User: A phenylalanine on a loop, flanked by a proline and an aspartate, marks this site on an OmpR/PhoB-type domain-containing protein from an Erysipelotrichaceae bacterium. My starting binder is a nanobody.

Target: MEINMKLHLNKETRTVTSNGKSSRLTPIEYDILSYLMKHEDEVKSPEEIYQNVWKDDPFDCHLVISVHMRHIREKIEINPSRPQLIRVLRGKGYRFRESE

Nanobody: QVQLVETGGGSVQAGDSLTLSCAASERNLSNTIMGWYRQVPGKEREPVAALLPDSGGTNYADSVEGRFTISRDNAKNTMYLRMSSLKPEDTAVYYCAARNVLMRTKRYAYWGQGTQVTVSS

A model of the two together, with the target as the first chain:
């Protein structure tokens, strides 16, 4: 089923298209974004995200996730400093929601 | 290759403060976490503190939170660990380390040689 979404994720090229702009994702960025999109509207902690992608819970996981999240937002958000698609819920984690 | 050099270790008494420095030879601080680990002989290295230089984000082990502060000086390409209210349990070799977060690896790739901190009761 095709949904008229602002964001389109191509698995084979690891490319995201957002508002007519296409960007290549690193394998890690793709895995993070696809995980959040699969769990739309759910809050995922940095630990949950890290464990899904790396299969481990390191001491510094929230710092690692913050770097990748910044890069993903630069590729999918109209304004990365005021994100609409991936929002942080302080003390809890990240949530993907396309209709916000 | 990145070289990391720790300085500032020494012997102090419980309750004293001490600041460790970590100078990096070729650090691009983007996408890199810098950290302090410590090791007591016969035990595995354990994390103490981590810093993401670009954002200033930090994390601390529970045993040092409130007593230790990690920071950096971009102009000198140097990271610091300010240790206050030192306890005999803080006695260890302290290592600075660096990890490139863009790699899928789980391990810090670069390590210094270590600096000894000894806290007498």
């Amino acid at each position: 089923m095709e949904i008229n979404m602002k964001l389109h994720l191509n698995k084979e090229t690891r490319t995201v298209t957002s508002n007519g702009k296409s960007s290549r994702l690193t394998p890690i960025e793709y895995d993070i974004l696809s995980y959040l999109m699969k769990h739309e509207d759910e809050v995922k902690s940095p630990e949950e995200i890290y464990q899904n992608v790396w299969k481990d819970d390191p001491f510094d996981c929230h710092l690692v996730i913050s770097v990748h999240m910044r890069h993903i937002r630069e590729k999918i958000e109209i304004n990365p400093s005021r994100p609409q698609l991936i929002r942080v819920l302080r003390g809890k984690g990240y949530r993907f929601r396309e209709s916000e | 290759q990145v070289q990391l050099v720790e300085t500032g270790g020494g012997s102090v008494q419980a309750g004293d403060s001490l600041t460790l420095s970590c100078a990096a030879s070729e650090r691009n601080l983007s996408n890199t976490i810098m950290g302090w680990y410590r090791q007591v002989p016969g035990k595995e290295r354990e994390p103490v503190a981590a810093l993401l230089p670009d954002s200033g984000g930090t994390n601390y082990a529970d045993s040092v939170e409130g007593r230790f502060t990690i920071s950096r000086d971009n102009a000198k390409n140097t990271m610091y660990l300010r240790m206050s209210s030192l306890k005999p349990e803080d006695t260890a070799v302290y290592y600075c380390a660096a990890r490139n977060v863009l790699m899928r690896t789980k391990r810090y790739a670069y390590w210094g040689q270590g600096t000894q901190v000894t806290v007498s009761s």

How do they meet?

Expert: All structures and binding effects here are model predictions, with no assay behind them. Numbering is sequential along each chain. The phenylalanine, target F59, lies against the nanobody's framework and CDR2. CDR1 and CDR2 cover the neighbouring helix around target L63, while CDR3 reaches target I28, D31 and D60. Each trial is compared with the template, the best design so far.

User: State how A50L+L51F+L52Y alters the interaction with the target.

Expert: The predicted interaction is greatly diminished, with no reliable binding arrangement. In the template's CDR2, A50 rests on target F59, L51 grazes target L63, and L52 packs against target L63 and V67. Larger side chains may crowd this surface.

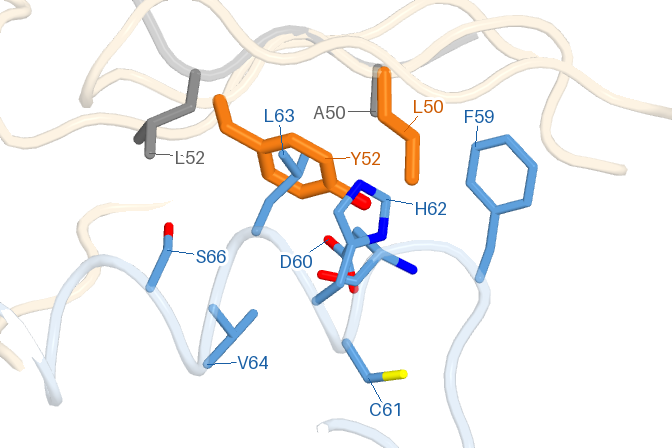
L52Y and A50L, overlaid on the template's pose near target F59 and L63, with old side chains gray, new ones orange and target residues blue. Dashes in these pictures mark polar contacts in a single prediction; a bond that most other predictions lack is treated as absent in the text.

User: Characterise the effect of L51V+T58M+R99L+M103W on binding.

Expert: Strongly unfavourable: the model cannot place the binder with confidence. R99, in CDR3, forms a salt bridge with target D60 and a hydrogen bond with target Y50, and leucine can supply neither. The replacements at L51, T58 and M103 could also contribute.

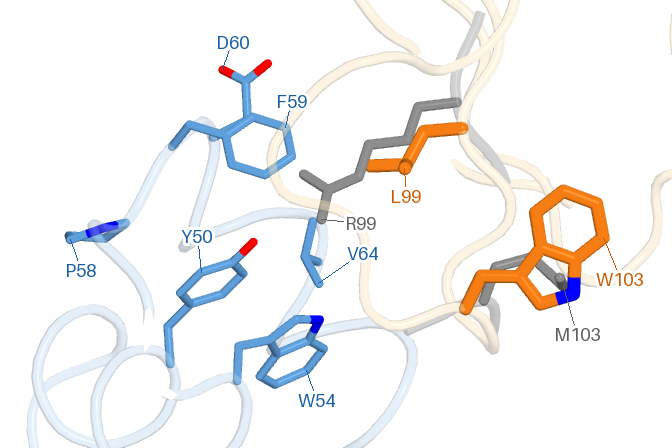
R99L and M103W near target Y50, W54 and D60.

User: Might G57S+N59K+M103I+Y108H be expected to bind more poorly?

Expert: No; it should bind better, and it becomes the template. In CDR2, K59 keeps asparagine's packing on target F59 and H62 without its hydrogen bond, and S57 still only brushes target L63. I103 and H108 make no lasting contact, so Y108's bond to target D60 goes, as do R99's bond to target Y50 and K106's packing on target D56. A new salt bridge from binder D54 to target R70 may outweigh these losses.

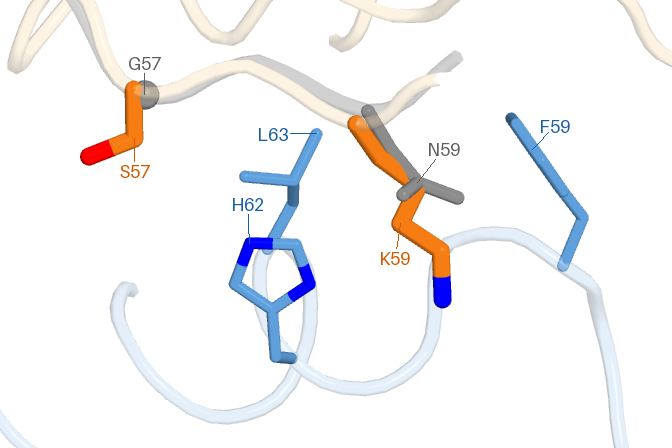
N59K and G57S beside target F59, H62 and L63.

User: Would the binder bind better or worse after I33V+K59N+K106R?

Expert: Worse, by prediction. The shorter V33 in CDR1 keeps target D60 and L63 but loses V64. N59 hydrogen-bonds to the backbone of target F59 but no longer packs on that residue. R106 preserves the salt bridge to target D56, so reduced packing is a plausible cause.

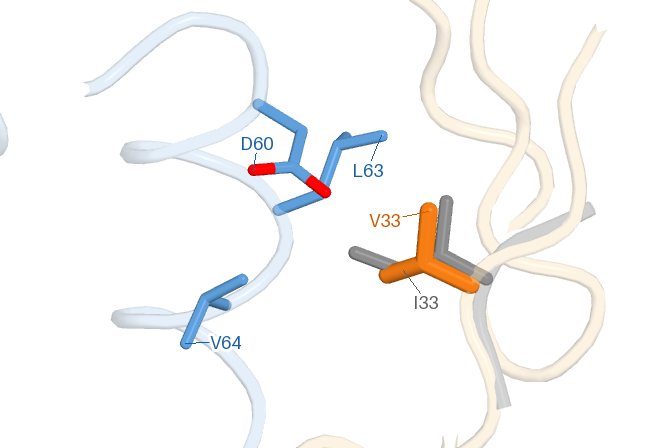
I33V beside target D60, L63 and V64.

User: State how L51N+D54N+T58W+K59R alters the interaction.

Expert: It is sharply diminished in the model. Neutral N54 loses the salt bridge to target R70, W58 loses the backbone bond to target H62, and R59 bonds to target F59 but leaves H62. Binder N31 and L52 also lose packing on target V67 and L63, respectively. R99 regains target Y50, apparently too little to offset a looser hold on the helix.

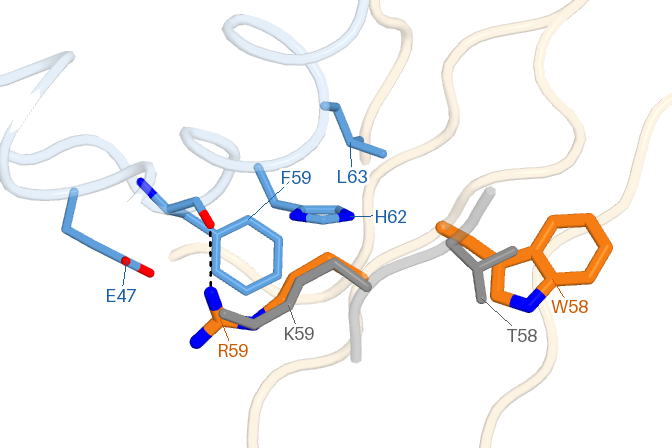
K59R and T58W near target F59, H62 and L63.

User: Characterise the effect of I33V+R99Y.

Expert: Very unfavourable by prediction, with no dependable pose. Valine shortens the side chain that covers target D60, L63 and V64, while tyrosine removes the positive charge paired with D60. Leaving that aspartate without a charged partner may be costly.

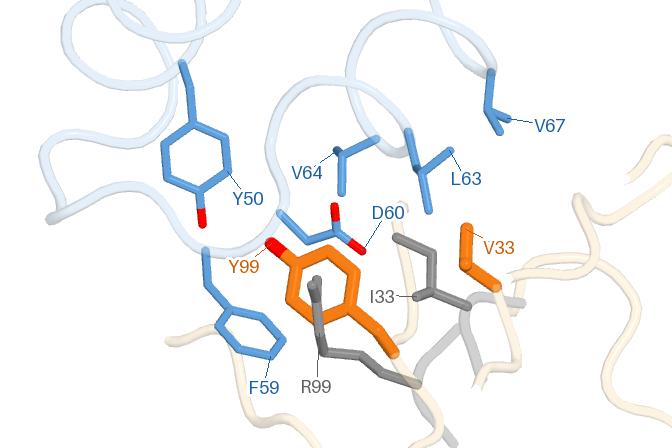
I33V and R99Y near target Y50, D60, L63 and V64.

User: Might D54F+R99P+V101A+R104K be expected to bind more poorly?

Expert: Yes, far poorer binding is expected, and no convincing complex forms. The binder loses its charged partners for target R70 and D60, and V101 is trimmed where it packs on target V64 and V67. R104 lies on target I28, pairs with target D31 and bonds to target V53 and W54; lysine keeps its charge but offers fewer hydrogen-bonding options.

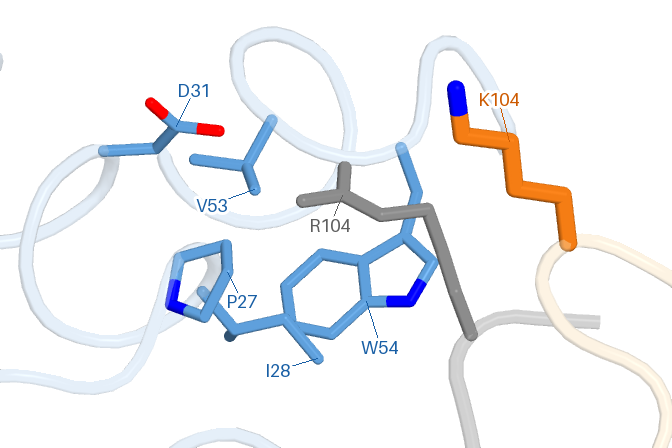
R104K overlaid on the template's pose near target I28, D31, V53 and W54.

User: Would it bind better or worse after L51N+L52M+D54R+R104I?

Expert: Much worse, apparently, as the model finds no trustworthy pose. Isoleucine cannot reproduce R104's salt bridge to target D31, and D54R sets a positive charge opposite target R70. Either could disrupt binding, as could changing the CDR2 leucines beside target L63.

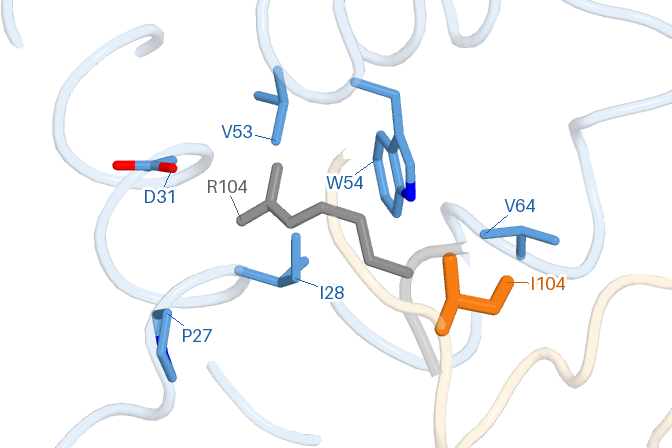
R104I near target I28, D31, V53 and W54.

User: State how N31T+L51R+S57A+V101R alters the interaction.

Expert: The computed interaction is severely diminished, and the binder's placement is uncertain. V101 sits on target V64 and V67, with a backbone bond to target H68. A long, charged arginine probably suits that hydrophobic patch badly, although N31, which also packs on target V67, changes too.

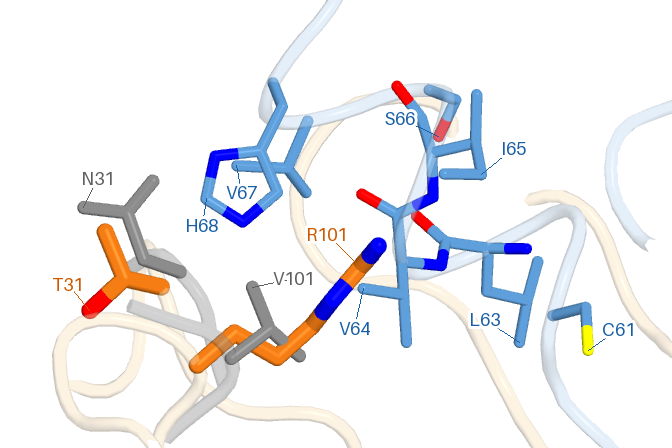
V101R and N31T overlaid on the template's pose near target V64, V67 and H68.

User: Characterise the effect of I33F+D54Q+S57G.

Expert: Markedly unfavourable: no credible pose is predicted. Phenylalanine may be too bulky for I33's place against target D60, L63 and V64, and glutamine cannot form a salt bridge with target R70. S57G merely restores the starting residue.

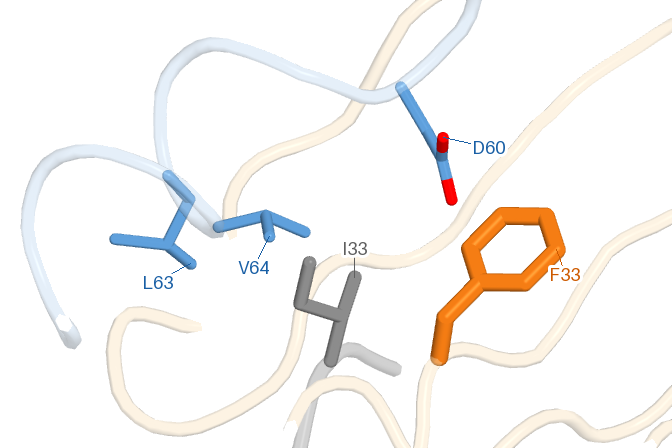
I33F beside target D60, L63 and V64.

User: Might L52Y+T58Y+L102Q be expected to bind more poorly?

Expert: Yes, much more poorly, with no settled pose. Tyrosines replace L52, which packs on target L63 and V67, and T58, which has a backbone bond to target H62. L102 touches the target only lightly. Both trials with L52Y fail, suggesting limited room there, but neither isolates it.

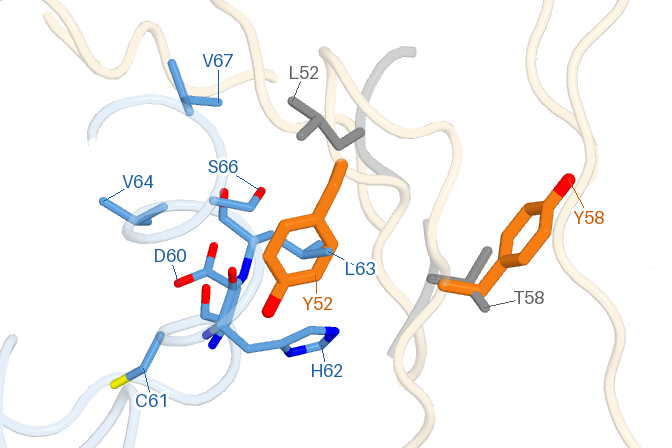
L52Y and T58Y overlaid on the template's pose near target H62, L63 and V67.

User: Would it bind better or worse after K59S+R99P+K106R?

Expert: Far worse, the model suggests, without a reliable complex. Serine is probably too short to match K59's packing on target F59 and H62. Proline removes R99's salt bridge to target D60 and may distort CDR3, while arginine at 106 retains the charge.

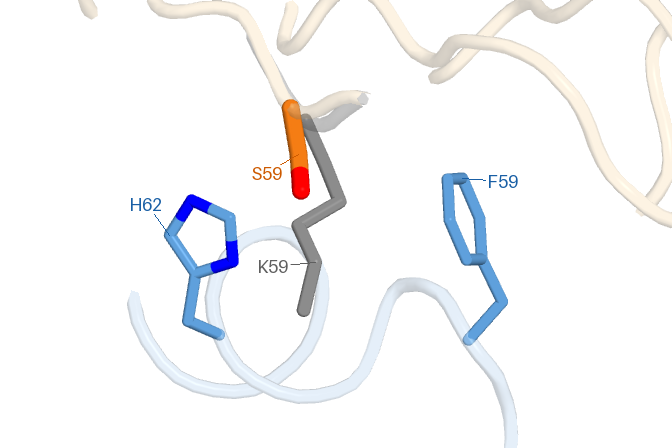
K59S overlaid on the template's pose beside target F59 and H62.

User: State how I33H+K59Y+V101T+R104L alters the interaction.

Expert: It is heavily diminished in the prediction, and the binder docks differently. H33 now meets target Y50 and F59, while Y59 moves onto target L63, V64, V67 and H68. T101 and L104 have no lasting contact, so the new arrangement seems a poor substitute for CDR3's former grip.

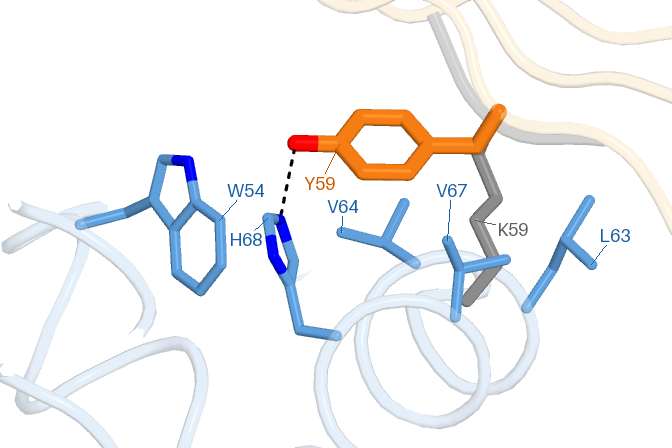
K59Y near target L63, V64, V67 and H68, with the two binders overlaid.

User: Characterise the effect of I33V+R99Y+K106R.

Expert: Favourable: predicted binding improves, and this becomes the template. V33 keeps only target L63, but Y99 packs on target D60 and V64 and hydrogen-bonds to D60. Position 106 leaves target D56, its arginine packing on target P58 and forming a salt bridge with D60.

Since I33V+R99Y alone fails, K106R makes the difference here, probably by taking over R99's charge pairing. It brings no such rescue in the trials with K59N or R99P, so its value depends on the other replacements.

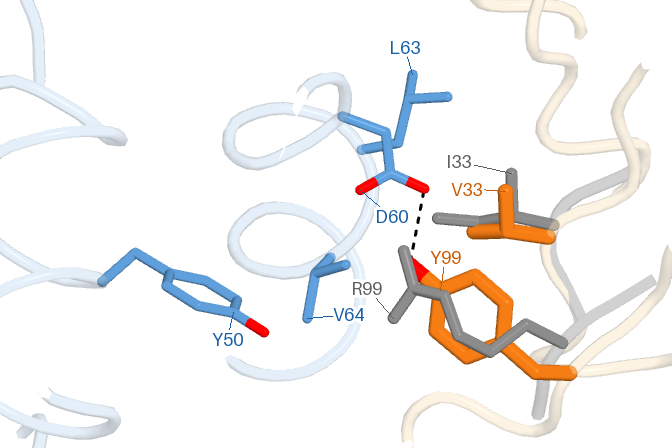
I33V and R99Y beside target Y50, D60, L63 and V64.

User: Might L52F+R106L be expected to bind more poorly?

Expert: Yes, far more poorly, and no pose is convincing. Leucine at 106 removes the new charged partner of target D60. Phenylalanine at 52 again puts a ring where leucine fits against target L63 and V67. Either could be responsible.

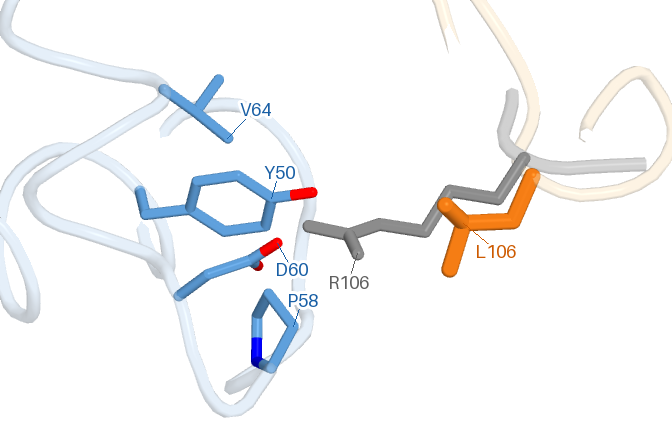
R106L overlaid on the template's pose near target Y50, P58 and D60.

User: Would it bind better or worse after P53V+I103H?

Expert: Better, by prediction, and both are carried into the template. Binder position 53 in CDR2 makes no lasting contact before or after, and H103 in CDR3 only grazes target I28, where isoleucine had no steady partner. These contacts do not explain the gain.

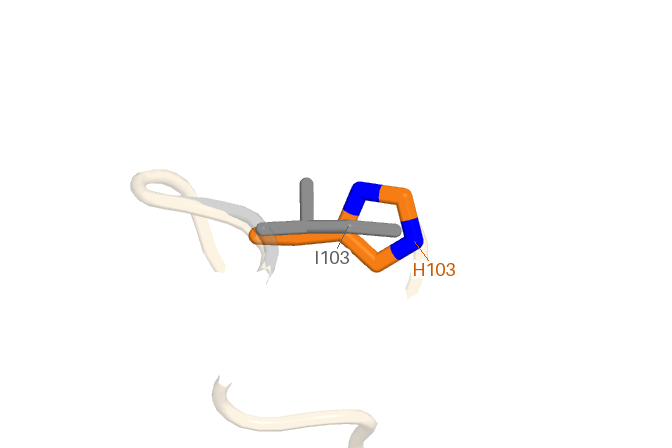
I103H, with no target residue close enough to be drawn.

User: State how K59I+L102G+R104N alters the interaction.

Expert: The modelled interaction is greatly diminished, leaving no dependable pose. Isoleucine cannot donate the hydrogen bond that K59 now makes to the backbone of target F59. Asparagine lacks R104's reach and its charge for target D31, and glycine at 102 may loosen CDR3.

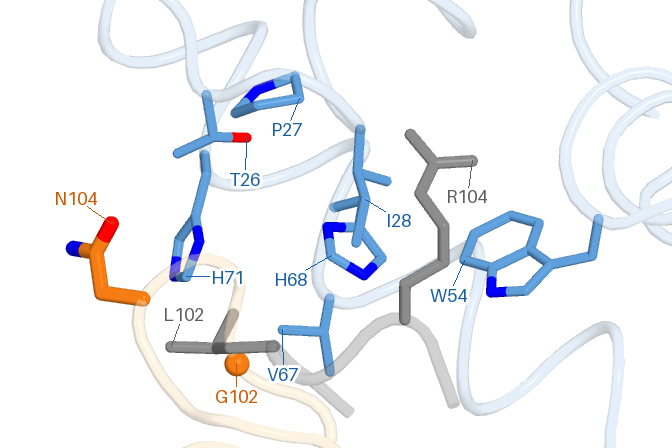
R104N and L102G overlaid on the template's pose near target I28, W54 and H68.

User: Characterise the effect of K59N+R106Y.

Expert: Strongly unfavourable: predicted binding suffers. N59 keeps the bond to target F59's backbone and the contact with H62, but stops packing on F59. Y106 hydrogen-bonds to target D60, yet loses arginine's salt bridge there and its contacts with target Y50 and P58. A neutral hydrogen bond may be insufficient, though the two replacements cannot be separated.

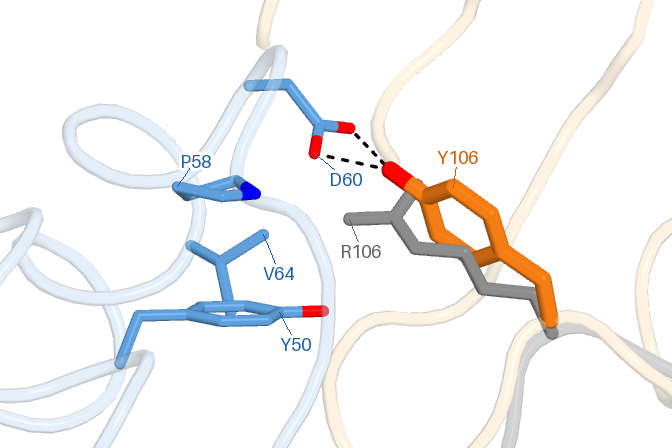
R106Y near target Y50, P58 and D60.

User: Which design is best overall?

Expert: The template from the P53V+I103H trial, which has a confidently modelled interface and is predicted to bind far better than the start. It carries I33V+P53V+G57S+N59K+R99Y+M103H+K106R+Y108H.

Final nanobody: QVQLVETGGGSVQAGDSLTLSCAASERNLSNTVMGWYRQVPGKEREPVAALLVDSGSTKYADSVEGRFTISRDNAKNTMYLRMSSLKPEDTAVYYCAAYNVLHRTRRHAYWGQGTQVTVSS

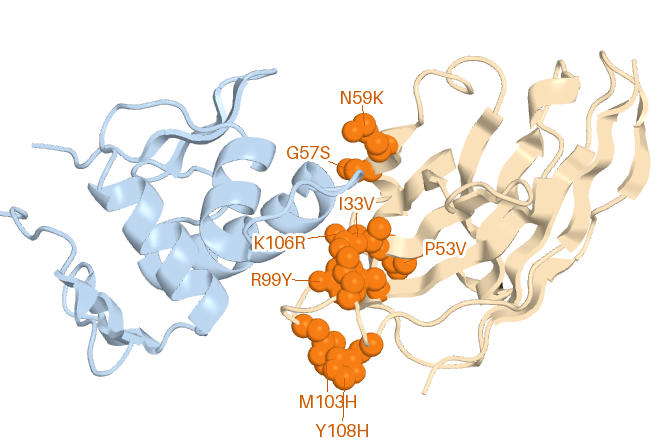
The final complex, with the target pale blue, the binder pale orange and side chains that differ from the start as orange spheres.

User: What does this target want from a binder?

Expert: The predictions favour a hydrophobic centre ringed by complementary charges. Binder V33, L52 and V101 cover target L63, V64 and V67 with modest aliphatic side chains. Target F59 rests against binder P47, small A50 and long K59, which also bonds to its backbone.

Around them, the models favour arginine at binder 104 for target D31, aspartate at binder 54 for target R70, and an arginine for target D60. That comes from binder 99 at first, and later from 106 with tyrosine at 99.

Since replacements always come in groups, the cautions are inferences: avoid rings at binder 33 and 52, polar or charged side chains at 101, replacing D54 or R104, and leaving target D60 without a positive partner.